The target was a restriction alleviation protein of the Lar family: MSDLKPCPFCGGEPELISSKPSTANHNKGAVHFGVACFELKCPIMPYPKLWQVNETDAVNAWNKRKEQE

The starting binder was an antibody Fv, numbered sequentially along its heavy (H:) and light (L:) chains: VH: QVQLVQSGGEVKKPGASVKVSCKASGYSISLPPVSWVRQAPGQGLEWMGWIIAEDQVMKYAQKVQGRVSMTIDTHTSTANMELRSLRSDDTAVYYCAKAPGDPYDRRYFFGMDVWGQGTTVTVSS VL: DVVMTQSPLSLPVTLGQPASISCRSSQSLLDYYGNNQLSWFQQRPGQSPRRLIYKASNLDSGVPDRFSGSGSGTDFTLKISRVEAEDVGVYYCMQHVQGPPTFGGGTKVEIK

The predicted pose of the binder on its target:
């Protein structure tokens, strides 16, 4: 995806992933989204803790960088 | 002792859907991530995607995005892959394969150590 | 995507003689810990793939010691010291240092 910034820890290309949480909880058929790094060169391999309701929000959350306040 | 047993072969018409199951046995703790790989007749191996049992996290290969769904039923230790809107070039043997090591170690989620026996899907008019 | 290139595509071998299969990657397969995340699979005729080697050089359980893997970074080799009839099949390398996992095109080993 051209909109995803590189992983801030390894510079590698991140992955947009989807999750279908258990239907017994709050998954009324809704798919959620996150961005993760699966580069084994990466010392961190960041992975979503909080999932987003659409792809745009997941991309925006991943692209946000605190160091530029 | 770890084994992956897949559902039987199927013959389908173009436009139909197919669901291939993959039942895991010999695990003592939790299901590892499962990859799906297909092989067209006389051709090499093509990764289709994987699914992680925790929260049913999945990633699909771009070529099949929009036509594939993957699930894991932890109660029955069964991974399922459904491919919709079948075309003749979907004719292949479909394999499931498990990730090695700790089911929660993201470093190995794309790994494949134990493979199912394969499920032949034939799409013909 | 990481491109995996195998050679040769076809490898006719006399029983009892050595065989050597090459796999090259478009990017380094070294992970953060210095391990090469390269696996070798054997697919006998009519069977599913079977993992032979993981992390470039480690033999999987139950694999005969006539199989060995070597190489690092981008260049890897699978060797069979003495080919037996049961070694006929197609051999694939695969990387999983990054997603998506990608396979080499395969090397068909045949007895001539």
């Amino acid at each position: 995806m051209s909109d995803l910034k590189p992983c801030p820890f390894c510079g590698g290309e991140p992955e947009l992933i989807s999750s279908k949480p258990s239907t017994a909880n709050h998954n009324k058929g809704a798919v959620h989204f996150g961005v993760a790094c699966f580069e084994l060169k990466c010392p961190i391999m960041p992975y979503p803790k909080l999932w987003q309701v659409n792809e745009t929000d997941a991309v925006n959350a991943w692209n946000k960088r605190k160091e530029q306040e | 002792q770890v084994q992956l047993v897949q559902s039987g072969g199927e013959v389908k018409k173009p436009g139909a859907s197919v669901k291939v199951s993959c039942k895991a046995s010999g695990y003592s703790i939790s299901l590892p991530p499962v990859s799906w790989v297909r092989q067209a007749p006389g051709q090499g191996l093509e990764w289709m995607g994987w699914i992680i049992a925790e929260d049913q996290v999945m990633k699909y290969a771009q070529k099949v995005q929009g036509r594939v769904s993957m699930t894991i039923d932890t109660h029955t230790s069964t991974a399922n892959m459904e491919l919709r809107s079948l075309r003749s070039d979907d004719t292949a043997v479909y394999y499931c394969a498990k990730a090695p090591g700790d089911p929660y170690d993201r470093r190995y989620f794309f790994g494949m150590d134990v493979w199912g026996q394969g499920t032949t899907v034939t799409v013909s008019s | 995507d990481v491109v995996m290139t195998q050679s040769p595509l076809s490898l006719p071998v006399t029983l009892g003689q050595p065989a050597s299969i090459s796999c090259r990657s478009s990017q380094s397969l070294l992970d953060y810990y210095g391990n090469n995340q390269l696996s070798w699979f054997q697919q006998r005729p009519g069977q599913s793939p079977r993992r032979l080697i993981y992390k470039a050089s480690n033999l999987d359980s139950g694999v005969p010691d006539r199989f060995s893997g070597s190489g690092s970074g981008t260049d890897f080799t699978l060797k069979i010291s003495r080919v037996e009839a049961e070694d006929v099949g197609v051999y694939y390398c695969m990387q999983h240092v990054q997603g998506p996992p990608t396979f080499g095109g395969g090397t068909k080993v045949e007895i001539k």

All structures and outcomes described here were computed, not measured.

The first trial combined L:Asp31Thr with L:Gly99Asn. The aspartate, in CDR-L1, lay against target Leu40, while the glycine, in CDR-L3, only grazed target Glu15 and Phe38. For this variant, binding was expected to be about on par with the starting sequence, which remained the working design. L:Thr31 kept the Leu40 contact and L:Asn99 hydrogen-bonded to Glu15, but H:Lys59 no longer rested on target Ile17. The gain and the loss may have offset each other.

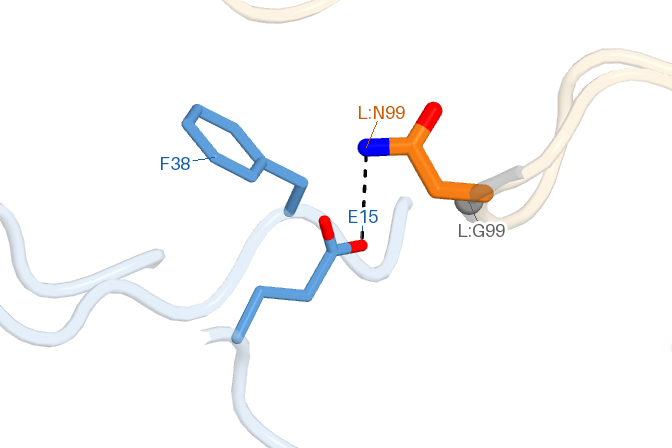
L:Gly99Asn is shown with target Glu15 and Phe38, with the old side chain in gray, the new in orange and the target residues in blue. Here and below, any dashes link polar atoms that lie close in one sampled model; the text goes by what most predictions agree on, which may be fewer bonds.

Trial 2 made the substitution H:Val57Leu in CDR-H2, where the valine nestled against target Ile17 and Trp51. Introducing leucine decreased the predicted affinity, and valine was retained. The variant could not be placed reliably on the target. Since both side chains are hydrophobic, shape was a plausible cause: the longer leucine may not have fitted where the compact, beta-branched valine did.

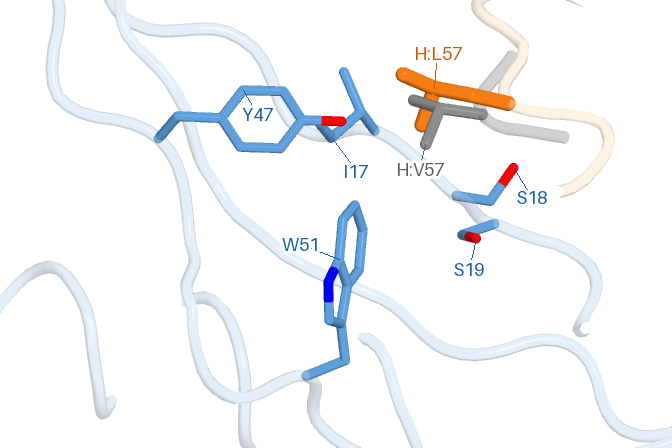
H:Val57Leu is shown with target Ile17, Ser18, Ser19, Tyr47 and Trp51.

Trial 3 paired H:Arg107Ile in CDR-H3 with L:Val97Tyr in CDR-L3. Both original residues met target Leu40, the arginine through packing and the valine through a hydrogen bond between backbones. Predicted affinity was sharply down, and the pair was discarded. No dependable model of the complex emerged. Tyrosine might have crowded the backbone bond, or isoleucine might have lacked arginine's reach, but their effects could not be separated.

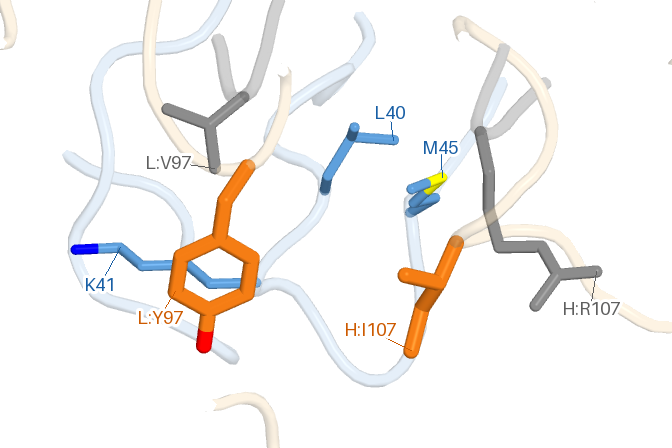
L:Val97Tyr and H:Arg107Ile appear with target Leu40, Lys41 and Met45.

Trial 4 replaced the same two neighbors of target Leu40 through H:Arg107Trp and L:Val97Trp. The prediction called this variant far worse than the working design, which stayed unchanged. Again the binding geometry was uncertain. Both trials at these positions had put a large ring in place of L:Val97, suggesting limited room around Leu40, although both had also removed the arginine.

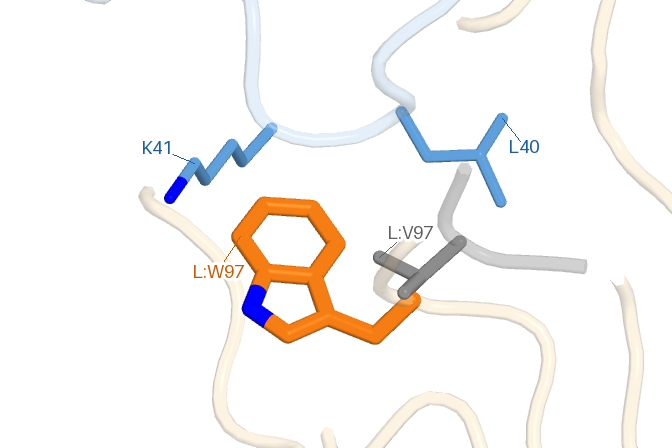
L:Val97Trp is drawn beside target Leu40 and Lys41.

Trial 5 tested L:Tyr32Ser in CDR-L1. The tyrosine lay against target Lys41 and Pro43, and its backbone hydrogen-bonded to that of Leu40. For the serine variant, binding was expected to be weaker, so tyrosine stayed. No trustworthy contacts could be assigned. Serine can offer the same backbone bond, so the likelier loss was the broad ring, a good partner for proline and for the hydrocarbon stem of lysine.

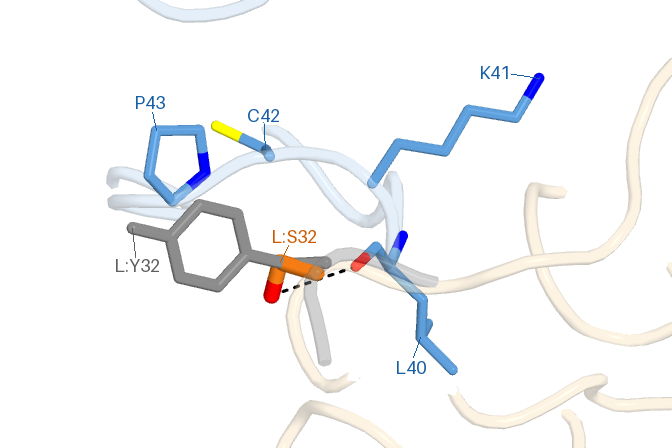
L:Tyr32Ser is shown with target Leu40, Lys41, Cys42 and Pro43.

Trial 6 combined L:Tyr32Phe, at that same contact with target Lys41 and Pro43, with H:Ile52Thr in CDR-H2, where isoleucine only brushed target Tyr47. Introducing the pair increased the predicted affinity, and both entered the working design. L:Phe32 reproduced the tyrosine's packing and backbone bond, while H:Thr52 made no persistent contact with the target. The contacts did not explain the gain, and this trial alone could not assign it to either substitution.

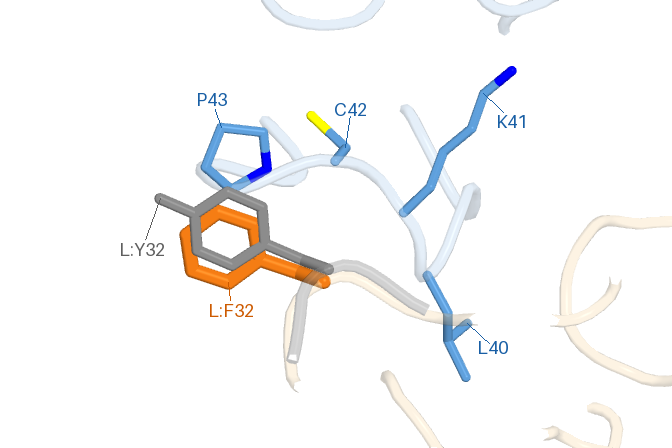
L:Tyr32Phe is shown with target Leu40, Lys41, Cys42 and Pro43.

Trial 7 introduced H:Asp55Glu and L:Gln98Glu. The CDR-H2 aspartate made backbone hydrogen bonds with target Ser19 and Lys20 and touched Pro21, while the CDR-L3 glutamine leaned on target Glu39. Predicted affinity was essentially flat, and neither substitution was kept. H:Glu55 retained only the Ser19 bond, L:Glu98 brought a negative charge close to that of Glu39, and L:Phe32 gained a contact with target Cys42. That added packing may have offset the lost contacts and the repulsion.

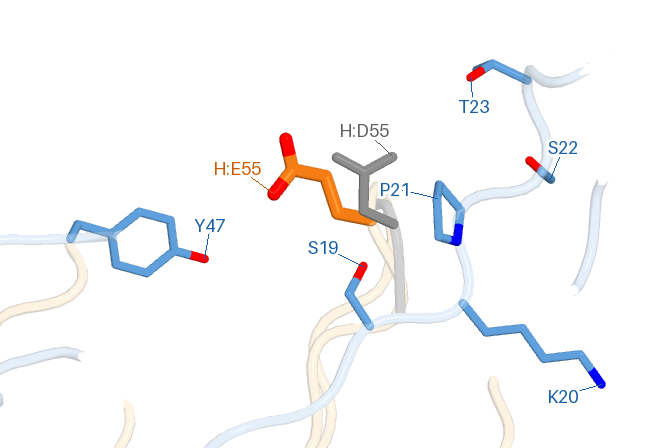
H:Asp55Glu appears with target Ser19, Lys20, Pro21, Ser22, Thr23 and Tyr47.

Trial 8 made two substitutions in CDR-L1, L:Phe32Val and L:Gln37Tyr. The phenylalanine covered target Lys41 and Pro43, and the glutamine touched target Leu40. The computed verdict was worse binding, and the pair was set aside. The complex could not be modelled with confidence. Loss of the ring at L:32 would fit the earlier serine result, but crowding by the new tyrosine could also have contributed.

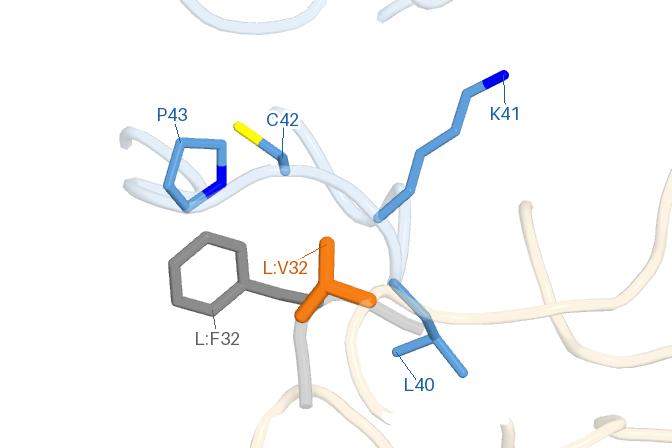
L:Phe32Val is drawn with target Leu40, Lys41, Cys42 and Pro43.

Trial 9 made the single substitution L:Asp31Val, at the aspartate adjoining target Leu40. This variant was expected to bind more weakly than the working design and was not kept. Its placement on the target was unresolved. Valine resembles threonine in shape but has no hydroxyl, so the position may have favored a small polar side chain despite its hydrophobic neighbor. Threonine, however, had been tested only alongside another substitution.

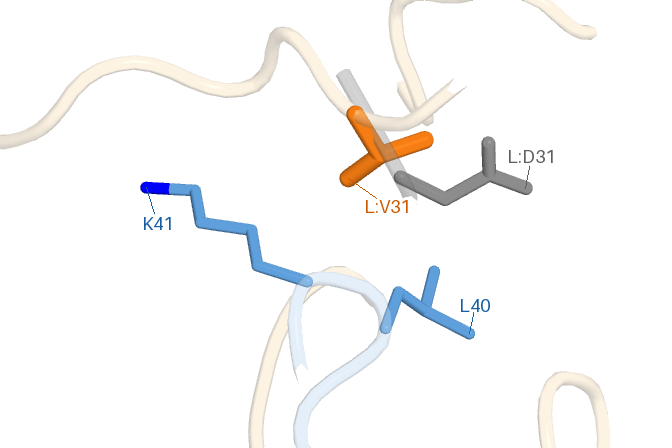
L:Asp31Val is shown beside target Leu40 and Lys41.

Trial 10 tested H:Tyr104Lys in CDR-H3, where the tyrosine had no lasting contact with the target. Introducing lysine increased the predicted affinity, and it joined the working design. The lysine made no lasting contact either, so direct interactions offered no explanation. An effect on loop conformation or overall charge was possible.

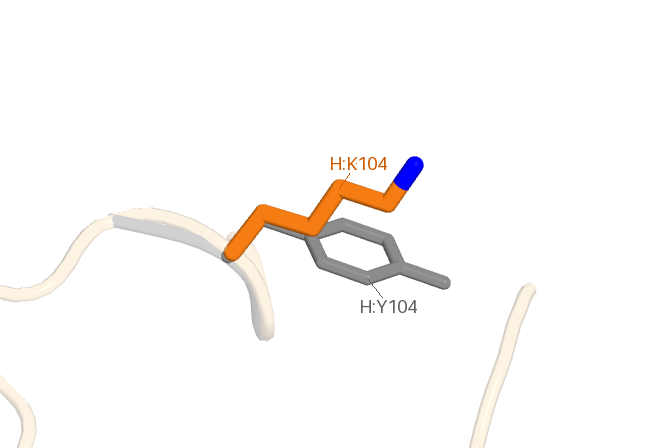
H:Tyr104Lys is shown alone, with no target residue near enough to be drawn.

Trial 11 made H:Arg106Pro in the same loop. The arginine lay against target Phe38 and Tyr47 and hydrogen-bonded to the backbone of target Met45. Predicted affinity went down, and arginine was retained. Proline kept only the Phe38 contact, probably because its short ring could neither reach Tyr47 nor donate a hydrogen bond.

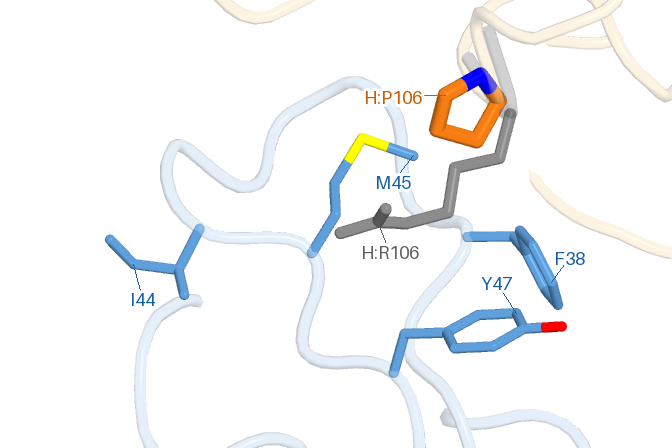
H:Arg106Pro appears with target Phe38, Ile44, Met45 and Tyr47.

Trial 12 made H:Phe110His at a CDR-H3 residue that rested on target Phe38. The prediction called for better binding, and histidine was carried forward. It preserved the Phe38 contact and added a hydrogen bond to target Glu15. Nearby, the backbone of L:Gly99 also bonded to Glu15 and H:Trp50 reached target Ile17, although H:Lys59 lost its salt bridge to Glu15. Histidine probably suited this spot because one flat, polar ring could serve both an aromatic neighbor and a carboxylate.

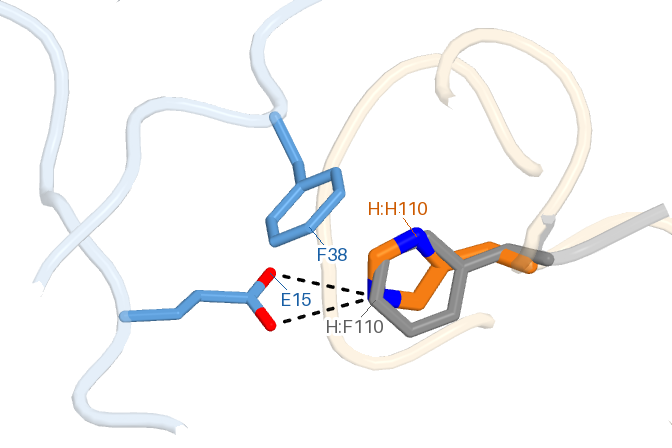
H:Phe110His is drawn with target Glu15 and Phe38.

Trial 13 tested L:Gly99Phe, replacing the glycine whose backbone now bonded to target Glu15. For this variant, binding was expected to be weaker, so glycine stayed. Phenylalanine touched target Glu15 and Phe38, but the backbone bond disappeared. Although the H:Lys59 salt bridge returned, H:Trp50 lost contact with target Ile17, and H:Arg106 and H:Phe109 lost contact with Phe38. The bulky ring seemed to displace its neighbors more than the smaller, polar asparagine had in the first trial.

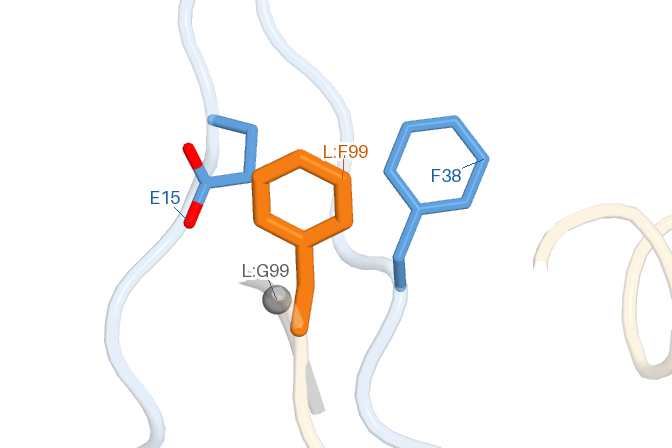
L:Gly99Phe is drawn with target Glu15 and Phe38.

Trial 14 made L:Phe32Tyr, returning the hydroxyl to the ring that lay over target Lys41 and Pro43. Introducing it left the predicted affinity about unchanged, and phenylalanine remained. The packing and the backbone bond to target Leu40 were preserved, suggesting that the ring mattered and the hydroxyl did not. By inference, H:Ile52Thr was the likelier source of the gain in trial 6, although the binder had since changed elsewhere.

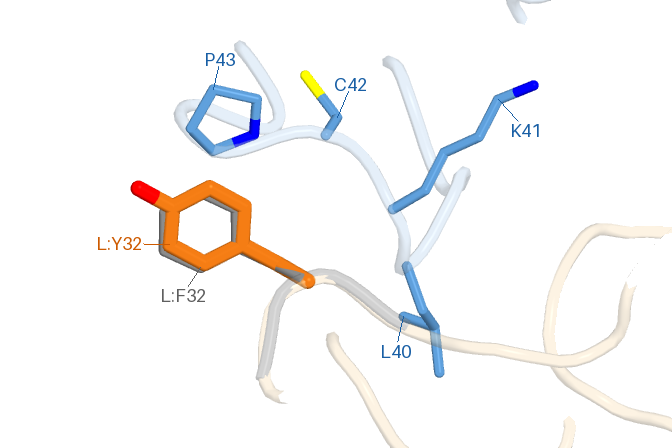
L:Phe32Tyr is shown with target Leu40, Lys41, Cys42 and Pro43.

Trial 15 made L:Asp31Trp, again at the aspartate that touched target Leu40. Predicted affinity was steeply down, and the substitution was rejected. Tryptophan lay against Leu40 and hydrogen-bonded to its backbone, but the backbone bonds from L:Phe32 to Leu40 and from H:Asp55 to target Lys20 were lost. The large ring had probably shifted the binder as a whole, gaining a local contact at the expense of both chains' alignment.

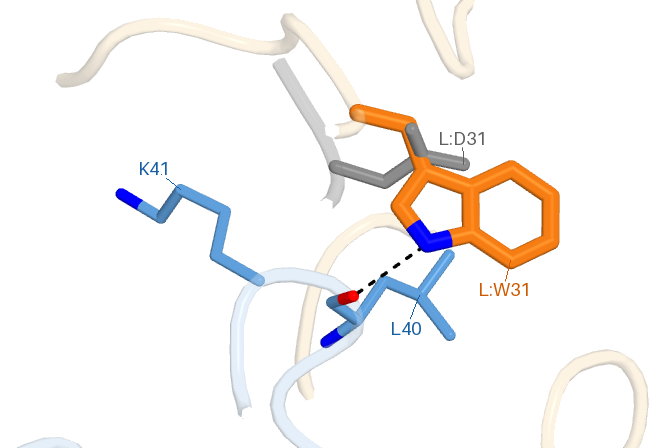
L:Asp31Trp appears beside target Leu40 and Lys41.

The best design overall was the one established in trial 12, carrying H:Ile52Thr, H:Tyr104Lys, H:Phe110His and L:Tyr32Phe. It was predicted to bind far better than the starting design, and its interface was modelled with moderate confidence.

Its sequence was: VH: QVQLVQSGGEVKKPGASVKVSCKASGYSISLPPVSWVRQAPGQGLEWMGWITAEDQVMKYAQKVQGRVSMTIDTHTSTANMELRSLRSDDTAVYYCAKAPGDPKDRRYFHGMDVWGQGTTVTVSS VL: DVVMTQSPLSLPVTLGQPASISCRSSQSLLDFYGNNQLSWFQQRPGQSPRRLIYKASNLDSGVPDRFSGSGSGTDFTLKISRVEAEDVGVYYCMQHVQGPPTFGGGTKVEIK

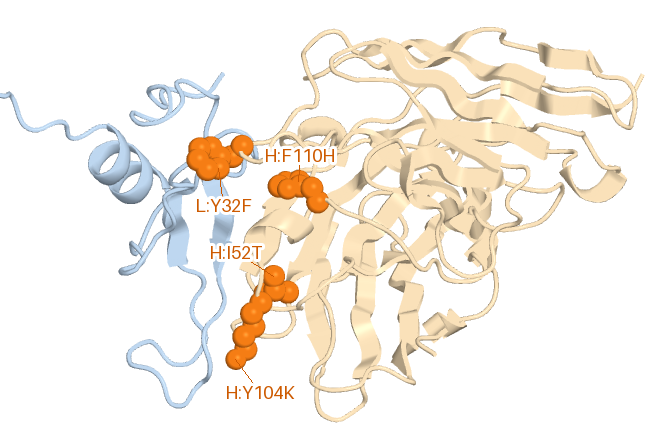
The whole final complex is shown with the target in pale blue, the binder in pale orange and the side chains that differ from the start as orange spheres.

Taken together, the predictions favored a binder that held both the target's Glu15 to Ser19 strand and the loop around its Leu40. Along the strand and the adjoining Lys20, H:Asp55, H:Gln56 and H:Met58 supplied backbone hydrogen bonds, while a compact valine at H:57 fitted against target Ile17 and Trp51. At the loop, the backbones of L:32 and L:Val97 bonded to Leu40. The preferred side chains there were an aromatic ring at L:32, either phenylalanine or tyrosine, and a small polar residue at L:31.

Around target Phe38, the predictions favored side chains that could both pack and hydrogen-bond: arginine at H:106, reaching target Met45, and histidine at H:110, sharing target Glu15 with the backbone of L:Gly99. They also favored lysine at H:104 and probably threonine at H:52, for reasons the contacts did not reveal. They disfavored leucine at H:57, proline at H:106, valine at L:31, loss of the ring at L:32 and large rings at L:31 or L:99, as well as an aromatic residue at L:97 combined with replacement of H:Arg107. The largest predicted losses all came from variants that added a bulky ring beside target Leu40.